Minibinder variants against a Bacillota N-acetyltransferase domain-containing protein

Target sequence: MITLHAIDKDNWEDCIRLKPTPEQEKWIAPNLYSIAEAQFMEGFETRAIYHDEEMIGFVMYGLHPHDDNYWIYRFMIDGKFQGLHYAKPAIRLVLEEIRSSPDTTDDVMLCYKPENERAERLYSQIGFKEAGIAPWGDVMAKYSFIE

Starting binder sequence: RKLSLSEIFDSPEEFEATVQRVRDALAAGLLSADDFNPPYGEDATPKEQLRAVVAFKYVNRPEFRAGVDRQ

Here is the predicted structure of the unmutated complex.
Amino acid sequence: MITLHAIDKDNWEDCIRLKPTPEQEKWIAPNLYSIAEAQFMEGFETRAIYHDEEMIGFVMYGLHPHDDNYWIYRFMIDGKFQGLHYAKPAIRLVLEEIRSSPDTTDDVMLCYKPENERAERLYSQIGFKEAGIAPWGDVMAKYSFIE
Amino acid sequence: RKLSLSEIFDSPEEFEATVQRVRDALAAGLLSADDFNPPYGEDATPKEQLRAVVAFKYVNRPEFRAGVDRQ
Repeated sequence: MITLHAIDKDNWEDCIRLKPTPEQEKWIAPNLYSIAEAQFMEGFETRAIYHDEEMIGFVMYGLHPHDDNYWIYRFMIDGKFQGLHYAKPAIRLVLEEIRSSPDTTDDVMLCYKPENERAERLYSQIGFKEAGIAPWGDVMAKYSFIE
Repeated sequence: RKLSLSEIFDSPEEFEATVQRVRDALAAGLLSADDFNPPYGEDATPKEQLRAVVAFKYVNRPEFRAGVDRQ
């Protein structure tokens, strides 16, 4: 069973030991960086992703003050746990947390590198639709709660 | 319930001292604001690593840039 848990004093060390694939390391900020950055980003939440009692991944998401949309800002599954169908249920749990929030938004945004075919396939299968190219070259994608 | 600065650092004084070391390193050219993470010792514990990166991010807090740059 996939669950989300807040990053806290008891689990952050395990979280920084998670590693994506070597190829993904070029595109994904280390979890140490994200956990440190989150200390100064109001409105953003960090979660450890578990399968049963095992930590398998990390997600950071929040309401961005400049465009007033929720963003899935960082998402990773440790390389040892990829290809096991854990990513979709993890993202669906994040979407449910957002939808249940009093400050929820109609849409949830994310970005990924255009070369990242795995991300493109994953988010498309969940229901994200391409929504343009960011100024830094990433593909932007949008999930709508409204349809 | 999220991880807090009081859980990362032993005291406000330790936080300020760590921040000052980052500022001093930047002023001395030993560290660049463009570095992804500050260098830390080969034997740095996970907690020492987290403290260093938190202090670095505090000094160099960038704006969020997800799809939008400031005009």

The target was an N-acetyltransferase domain-containing protein from Bacillota, possibly a single domain of it, and the binder was a 71-residue minibinder. The site was a largely helical surface where the target's Trp12, Leu32, Tyr33, Ala36 and Phe40 formed a hydrophobic strip, with polar Glu37 and Gln39 alongside. The starting binder laid its second helix along this strip. Its N-terminal loop lay by the target's Lys9 and Gln39, another loop met Ala29 and Pro30, and its third helix reached Met41, Trp71 and Tyr73.

All structures and changes in binding were computer predictions, with nothing measured in the lab. Each variant was made from the best design so far, the incumbent, and compared with it.

V53L, in the binder's second helix, was predicted to leave binding about the same. Val53 rested against the target's Leu32 and Ala36, and leucine reached Tyr33 as well. The pose shifted, bringing the binder's Pro46 against the target's Ile16. There seemed to be room for a larger aliphatic side chain but no reward for it, and the change was not kept.

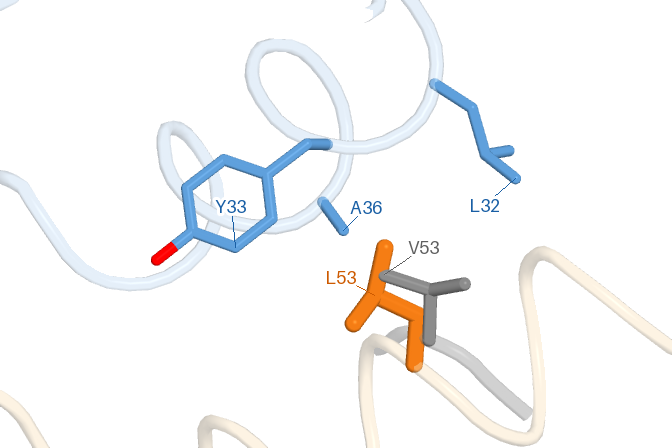
V53L, with the old side chain in gray, the new one in orange, and the target's Leu32, Tyr33 and Ala36 in blue. Here and below, any dashes link polar atoms that lie close in one sampled model; a bond that most other predictions lack is treated as absent in the text.

E7Q, in the N-terminal loop, performed on a par with the incumbent in silico and was set aside. Glutamate and glutamine both lay against the target's Lys9. Removing a negative charge beside a lysine might look costly, but the charge apparently contributed little here.

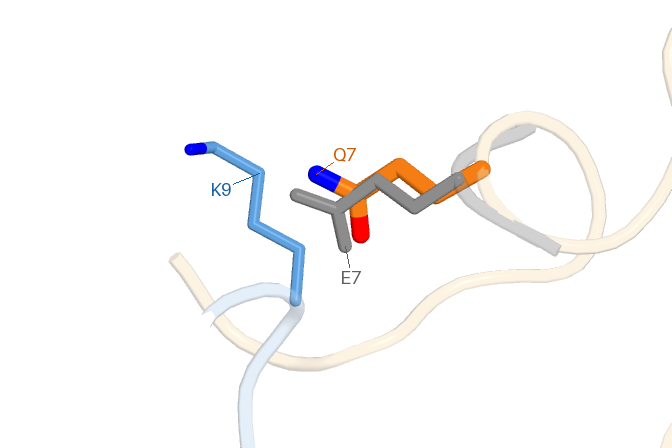
E7Q beside the target's Lys9.

P46N, early in the second helix, was predicted to weaken binding. Pro46 had sat against the target's Trp12 and Glu13, while the variant could not be placed on the target with confidence, leaving its contacts unknown. Proline offers a rigid, nonpolar ring to tryptophan, and a polar, more flexible asparagine was plausibly a poor substitute. Proline stayed.

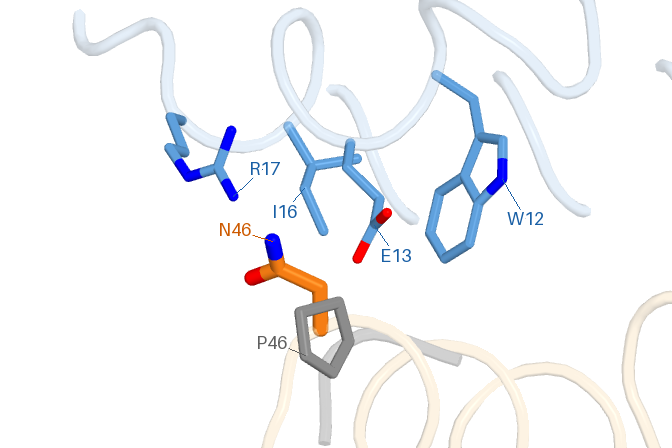
P46N with the target's Trp12, Glu13, Ile16 and Arg17.

V54L, further along that helix, underperformed in silico and was dropped. Val54 had touched the target's Ala36 and Phe40, and with leucine no reliable pose emerged. Since both side chains are hydrophobic, the likely difficulty was fitting a longer one into the space.

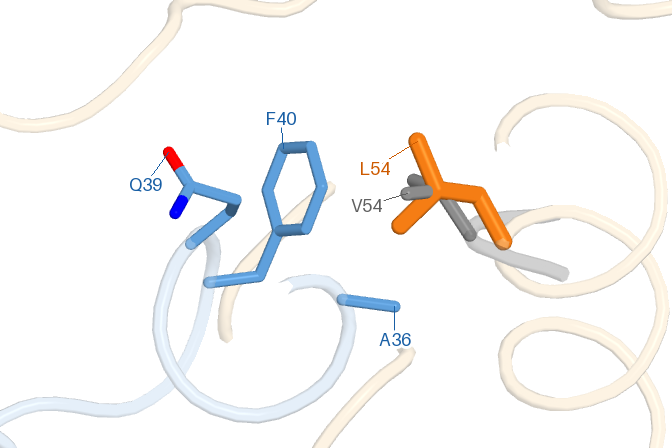
V54L with the target's Ala36, Gln39 and Phe40.

A66W, in the third helix, was expected to bind about as well as the incumbent. Ala66 had contacted the target's Trp71 and Tyr73. In a shifted pose, the tryptophan met the target's His64 and His66 instead, while the binder's Arg70 took over the alanine's former partners. The extra bulk appeared to rearrange the contacts without improving them, and it was not retained.

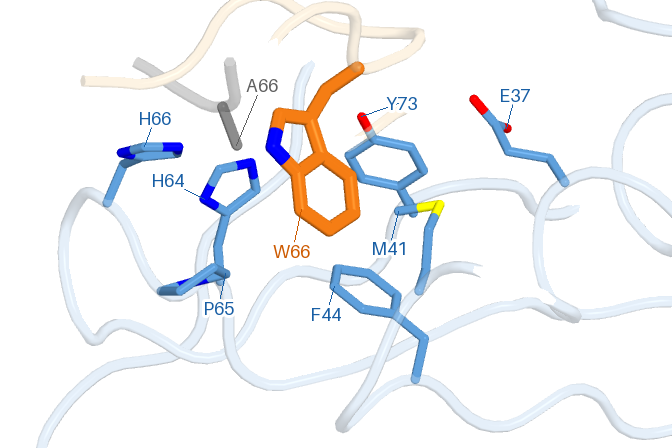
A66W, with the old binder laid onto the new pose, near target residues including His64, His66 and Tyr73.

The variant combining D34I, L50I, V53A and R70E was expected to be a weaker binder and was discarded. The binder's Asp34, in a loop, and Arg70, in the third helix, had no steady partners. Its Leu50 and Val53, however, both lay on the target's Leu32 and Ala36, with Leu50 also meeting Trp12. Reshaping one and shortening the other may have loosened this patch, but the variant's pose was uncertain and no single change could be blamed.

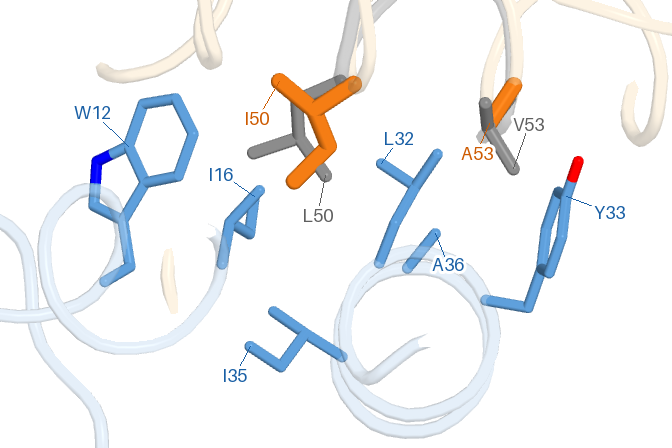
L50I and V53A among target residues including Trp12, Leu32 and Ala36.

R61S, in the loop between the second and third helices, was predicted to strengthen binding, and the variant became the incumbent. Arg61 had leaned on the target's Phe40, whereas serine made no lasting contact. The pose shifted, and the binder's Lys2 and Leu3 settled against the target's Gln39, with Lys2 also hydrogen bonding to the backbone of Met41. In exchange, the binder's Leu3, Glu7 and Ile8 left the target's Asp8, Lys9 and Gln39, respectively. The benefit was probably indirect, with removal of the long arginine letting the binder sit differently.

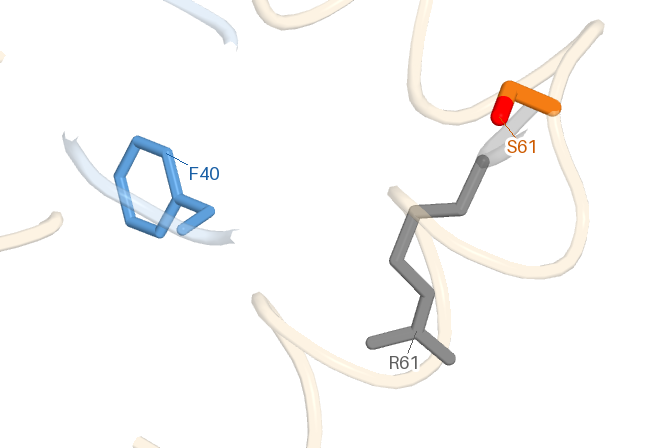
R61S beside the target's Phe40.

K57L, in the second helix, outperformed the incumbent in silico and was carried forward with R61S. Lys57 had formed a hydrogen bond to the target's Tyr33 and a salt bridge with Glu37. Leucine gave up both bonds, yet stayed against those residues and also touched Ala36. A charged group pays a price for shedding water at an interface, which its polar bonds do not always repay. A compact hydrophobic side chain may therefore have better suited the surface formed by the tyrosine and alanine.

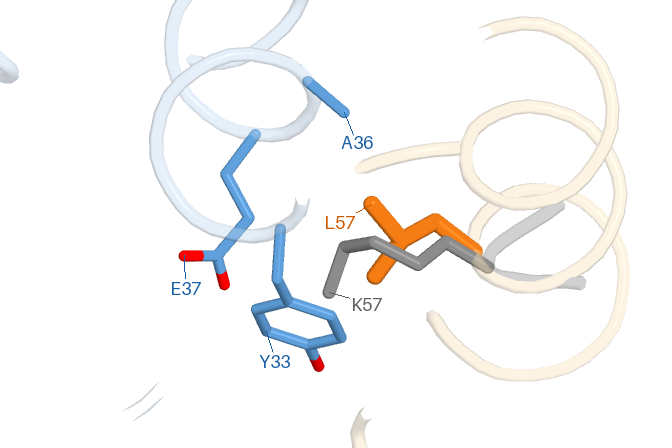
K57L with the target's Tyr33, Ala36 and Glu37.

L26Q, in the first helix, made no appreciable difference to predicted binding, and the incumbent stood. Neither leucine nor glutamine engaged the target steadily, consistent with a position outside the interface.

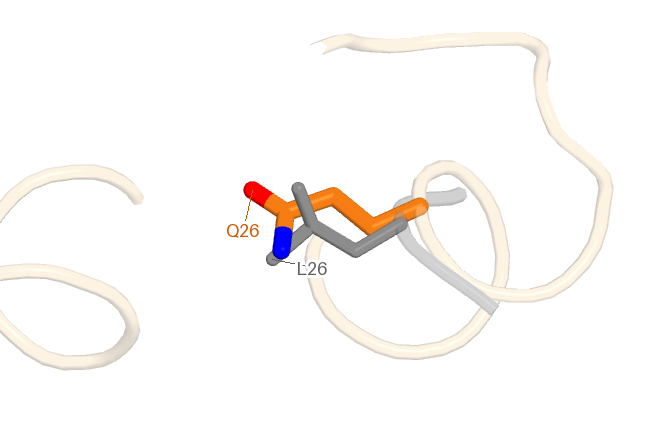
L26Q, with no target residue near enough to draw.

Together, R1E, F36V, F56R and G67Y were predicted to weaken binding greatly, and none was kept. The binder's loop residue Phe36 had covered the target's Ala29, Pro30 and Tyr33, but valine reached only Tyr33. Glu1 merely grazed the target, and position 56 in the second helix had no steady partner before or after. In the third helix, Tyr67 met the target's Phe40 and Glu42, while the binder's Phe64 lost Glu37 and its Gln71 lost Phe40. Removing the aromatic ring at position 36 was a plausible cause, though the other changes could have shared in the loss.

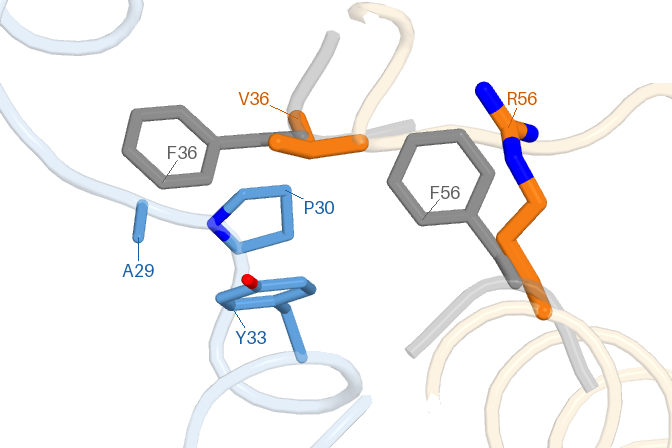
F36V and F56R with the target's Ala29, Pro30 and Tyr33.

A variant carrying F36L, K47L, V53R and E63A underperformed by a wide margin in silico and was rejected. Leu36 only brushed the target's Pro30 and Tyr33, and Ala63 in the third helix kept little of the glutamate's contact with the target's Met41. Position 47 skimmed the target's Trp12 either way, and the binder's Leu3 no longer packed against Gln39. Arg53 retained the valine's partners, the target's Leu32, Tyr33 and Ala36, but brought a charge into that hydrophobic patch. Both the charge and the thinner packing could have mattered.

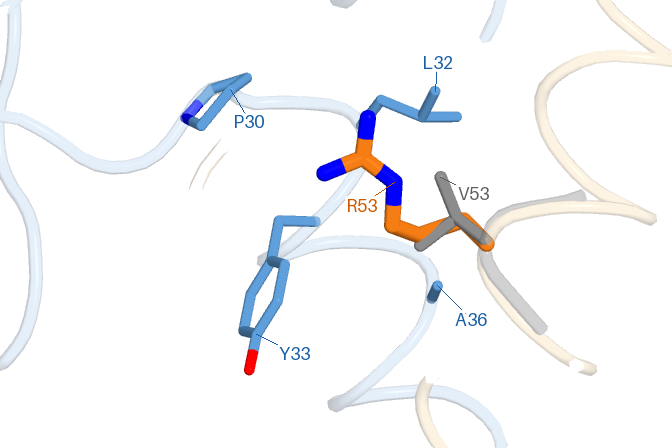
V53R with the target's Pro30, Leu32, Tyr33 and Ala36.

With L5V, V54Q, V68W and Q71I, the design was expected to be a much weaker binder, so the incumbent remained. Positions 5, 68 and 71, near the two ends of the binder, touched the target's Phe40 before and after. Position 54 exchanged its packing against Phe40 for a hydrogen bond to the target's Gln39, while the binder's Leu3 lost its backbone hydrogen bond to that glutamine and its Ile8 came off Phe40. New contacts with the target's Asp8, Trp12 and Tyr33 did not compensate. Gln54 may have disturbed the N-terminal loop's hold, although it was never tested alone.

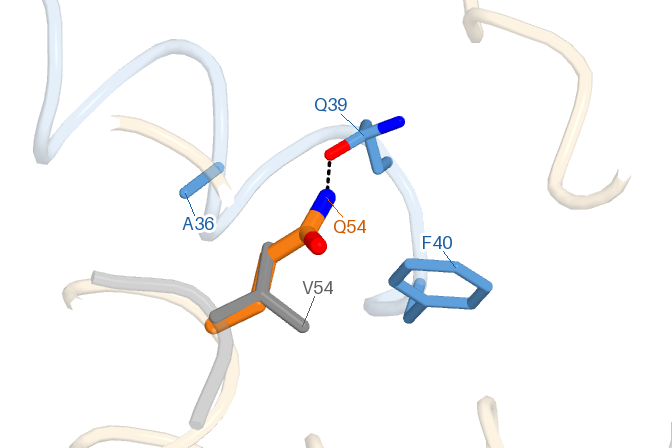
V54Q with the target's Ala36, Gln39 and Phe40.

S6A, in the N-terminal loop, left predicted binding essentially unchanged and did not displace the incumbent. Neither side chain had a steady partner on the target, so the serine hydroxyl appeared dispensable.

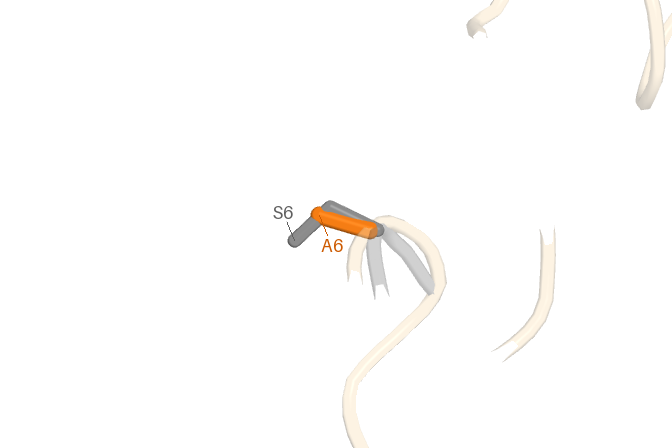
S6A, with no target residue close enough to show.

The combination of S6A, L26Q, F36W and G41P outperformed the incumbent in silico, and all four changes were adopted. Trp36 kept the phenylalanine's contacts with the target's Ala29, Pro30 and Tyr33 and extended to Ile28. The other changed positions made no steady contact, and S6A and L26Q had each been neutral alone. Wider coverage by the indole ring was thus the likeliest explanation, but Pro41 could also have helped by stiffening a binder loop, and no variant separated the two.

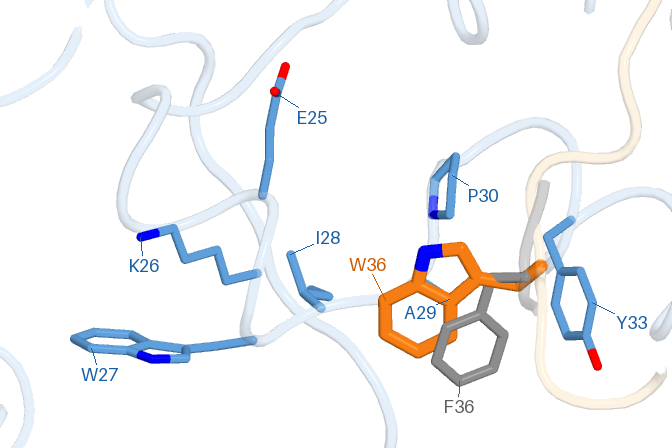
F36W among target residues including Ile28, Ala29, Pro30 and Tyr33.

L50V, in the second helix, was predicted to weaken binding sharply and was not kept. Leu50 had spanned the target's Trp12, Leu32 and Ala36. The shorter valine no longer reached Ala36, and the binder's Val53 lost that partner too. Leucine's length seemed necessary to fill the space over the small alanine, and valine's lower preference for helices may have added to the cost.

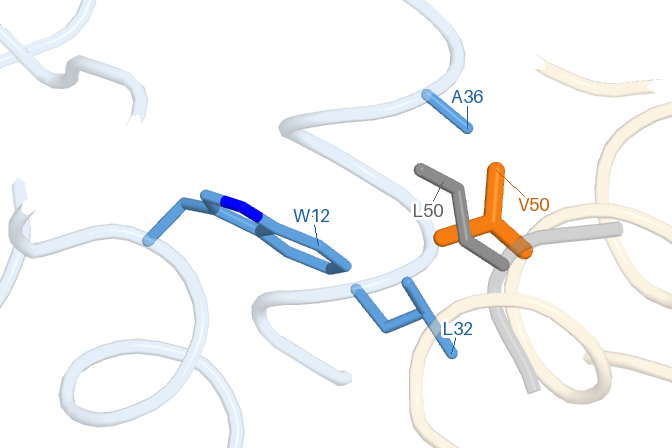
L50V with the target's Trp12, Leu32 and Ala36.

The variant with L5I, L57V, E63R and F64S underperformed in silico and was dropped. In the third helix, Glu63 had touched the target's Met41, and Phe64 had lain against Glu37, Phe40 and Met41, but neither replacement held a contact. Val57 traded the target's Ala36 for Phe40, and Ile5 added Gln39. The pose shifted, creating some packing elsewhere but breaking the hydrogen bonds from the binder's Lys2 and Leu3 to the target's Met41 and Gln39. A looser grip around Met41 was a reasonable explanation, though it could not be assigned to one change.

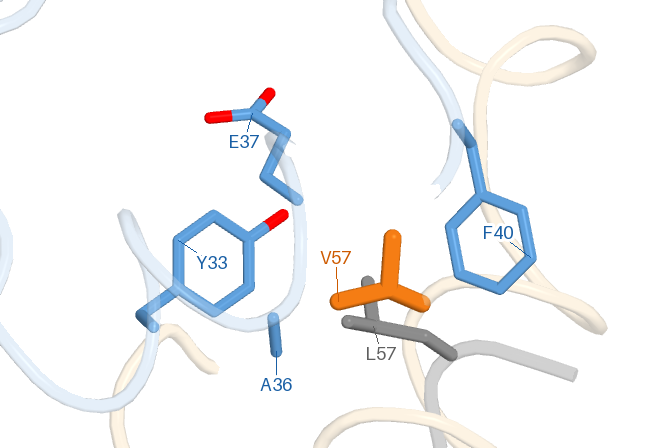
L57V with the target's Tyr33, Ala36, Glu37 and Phe40.

The best design overall carried S6A, L26Q, F36W, G41P, K57L and R61S. It was expected to be a much stronger binder than the starting design, and its interface was predicted with confidence.

Final binder sequence: RKLSLAEIFDSPEEFEATVQRVRDAQAAGLLSADDWNPPYPEDATPKEQLRAVVAFLYVNSPEFRAGVDRQ

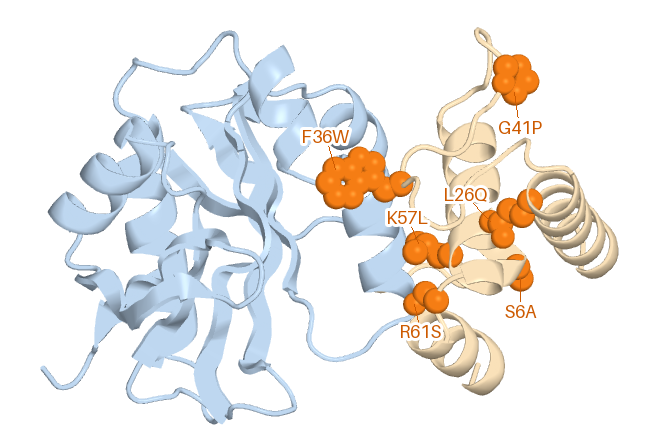
The whole final complex, with the target in pale blue, the binder in pale orange, and side chains that differ from the start as orange spheres.

Against this target, the predictions favored a closely fitted hydrophobic helix face along the strip from Trp12 to Phe40. On the binder, that meant proline at 46, leucine at 50, valine or leucine at 53, valine at 54, and leucine over lysine at 57. A large aromatic at 36, covering the target's Ile28 to Pro30 and Tyr33, also appeared favorable, though only combined changes supported this. In the best model, the binder's Leu5, Ile8, Val54, Phe64, Val68 and Gln71 surrounded the target's Phe40, while its Lys2 and Leu3 supplied hydrogen bonds nearby and Lys2 formed a salt bridge with the target's Glu42. A small serine was preferred to arginine at binder position 61.

The predictions argued against shortening the binder's Leu50, lengthening Val54 or replacing Pro46 with asparagine. Less directly, they disfavored a smaller side chain at 36, a charge at 53, and giving up the packing of positions 63 and 64 against the target's Met41.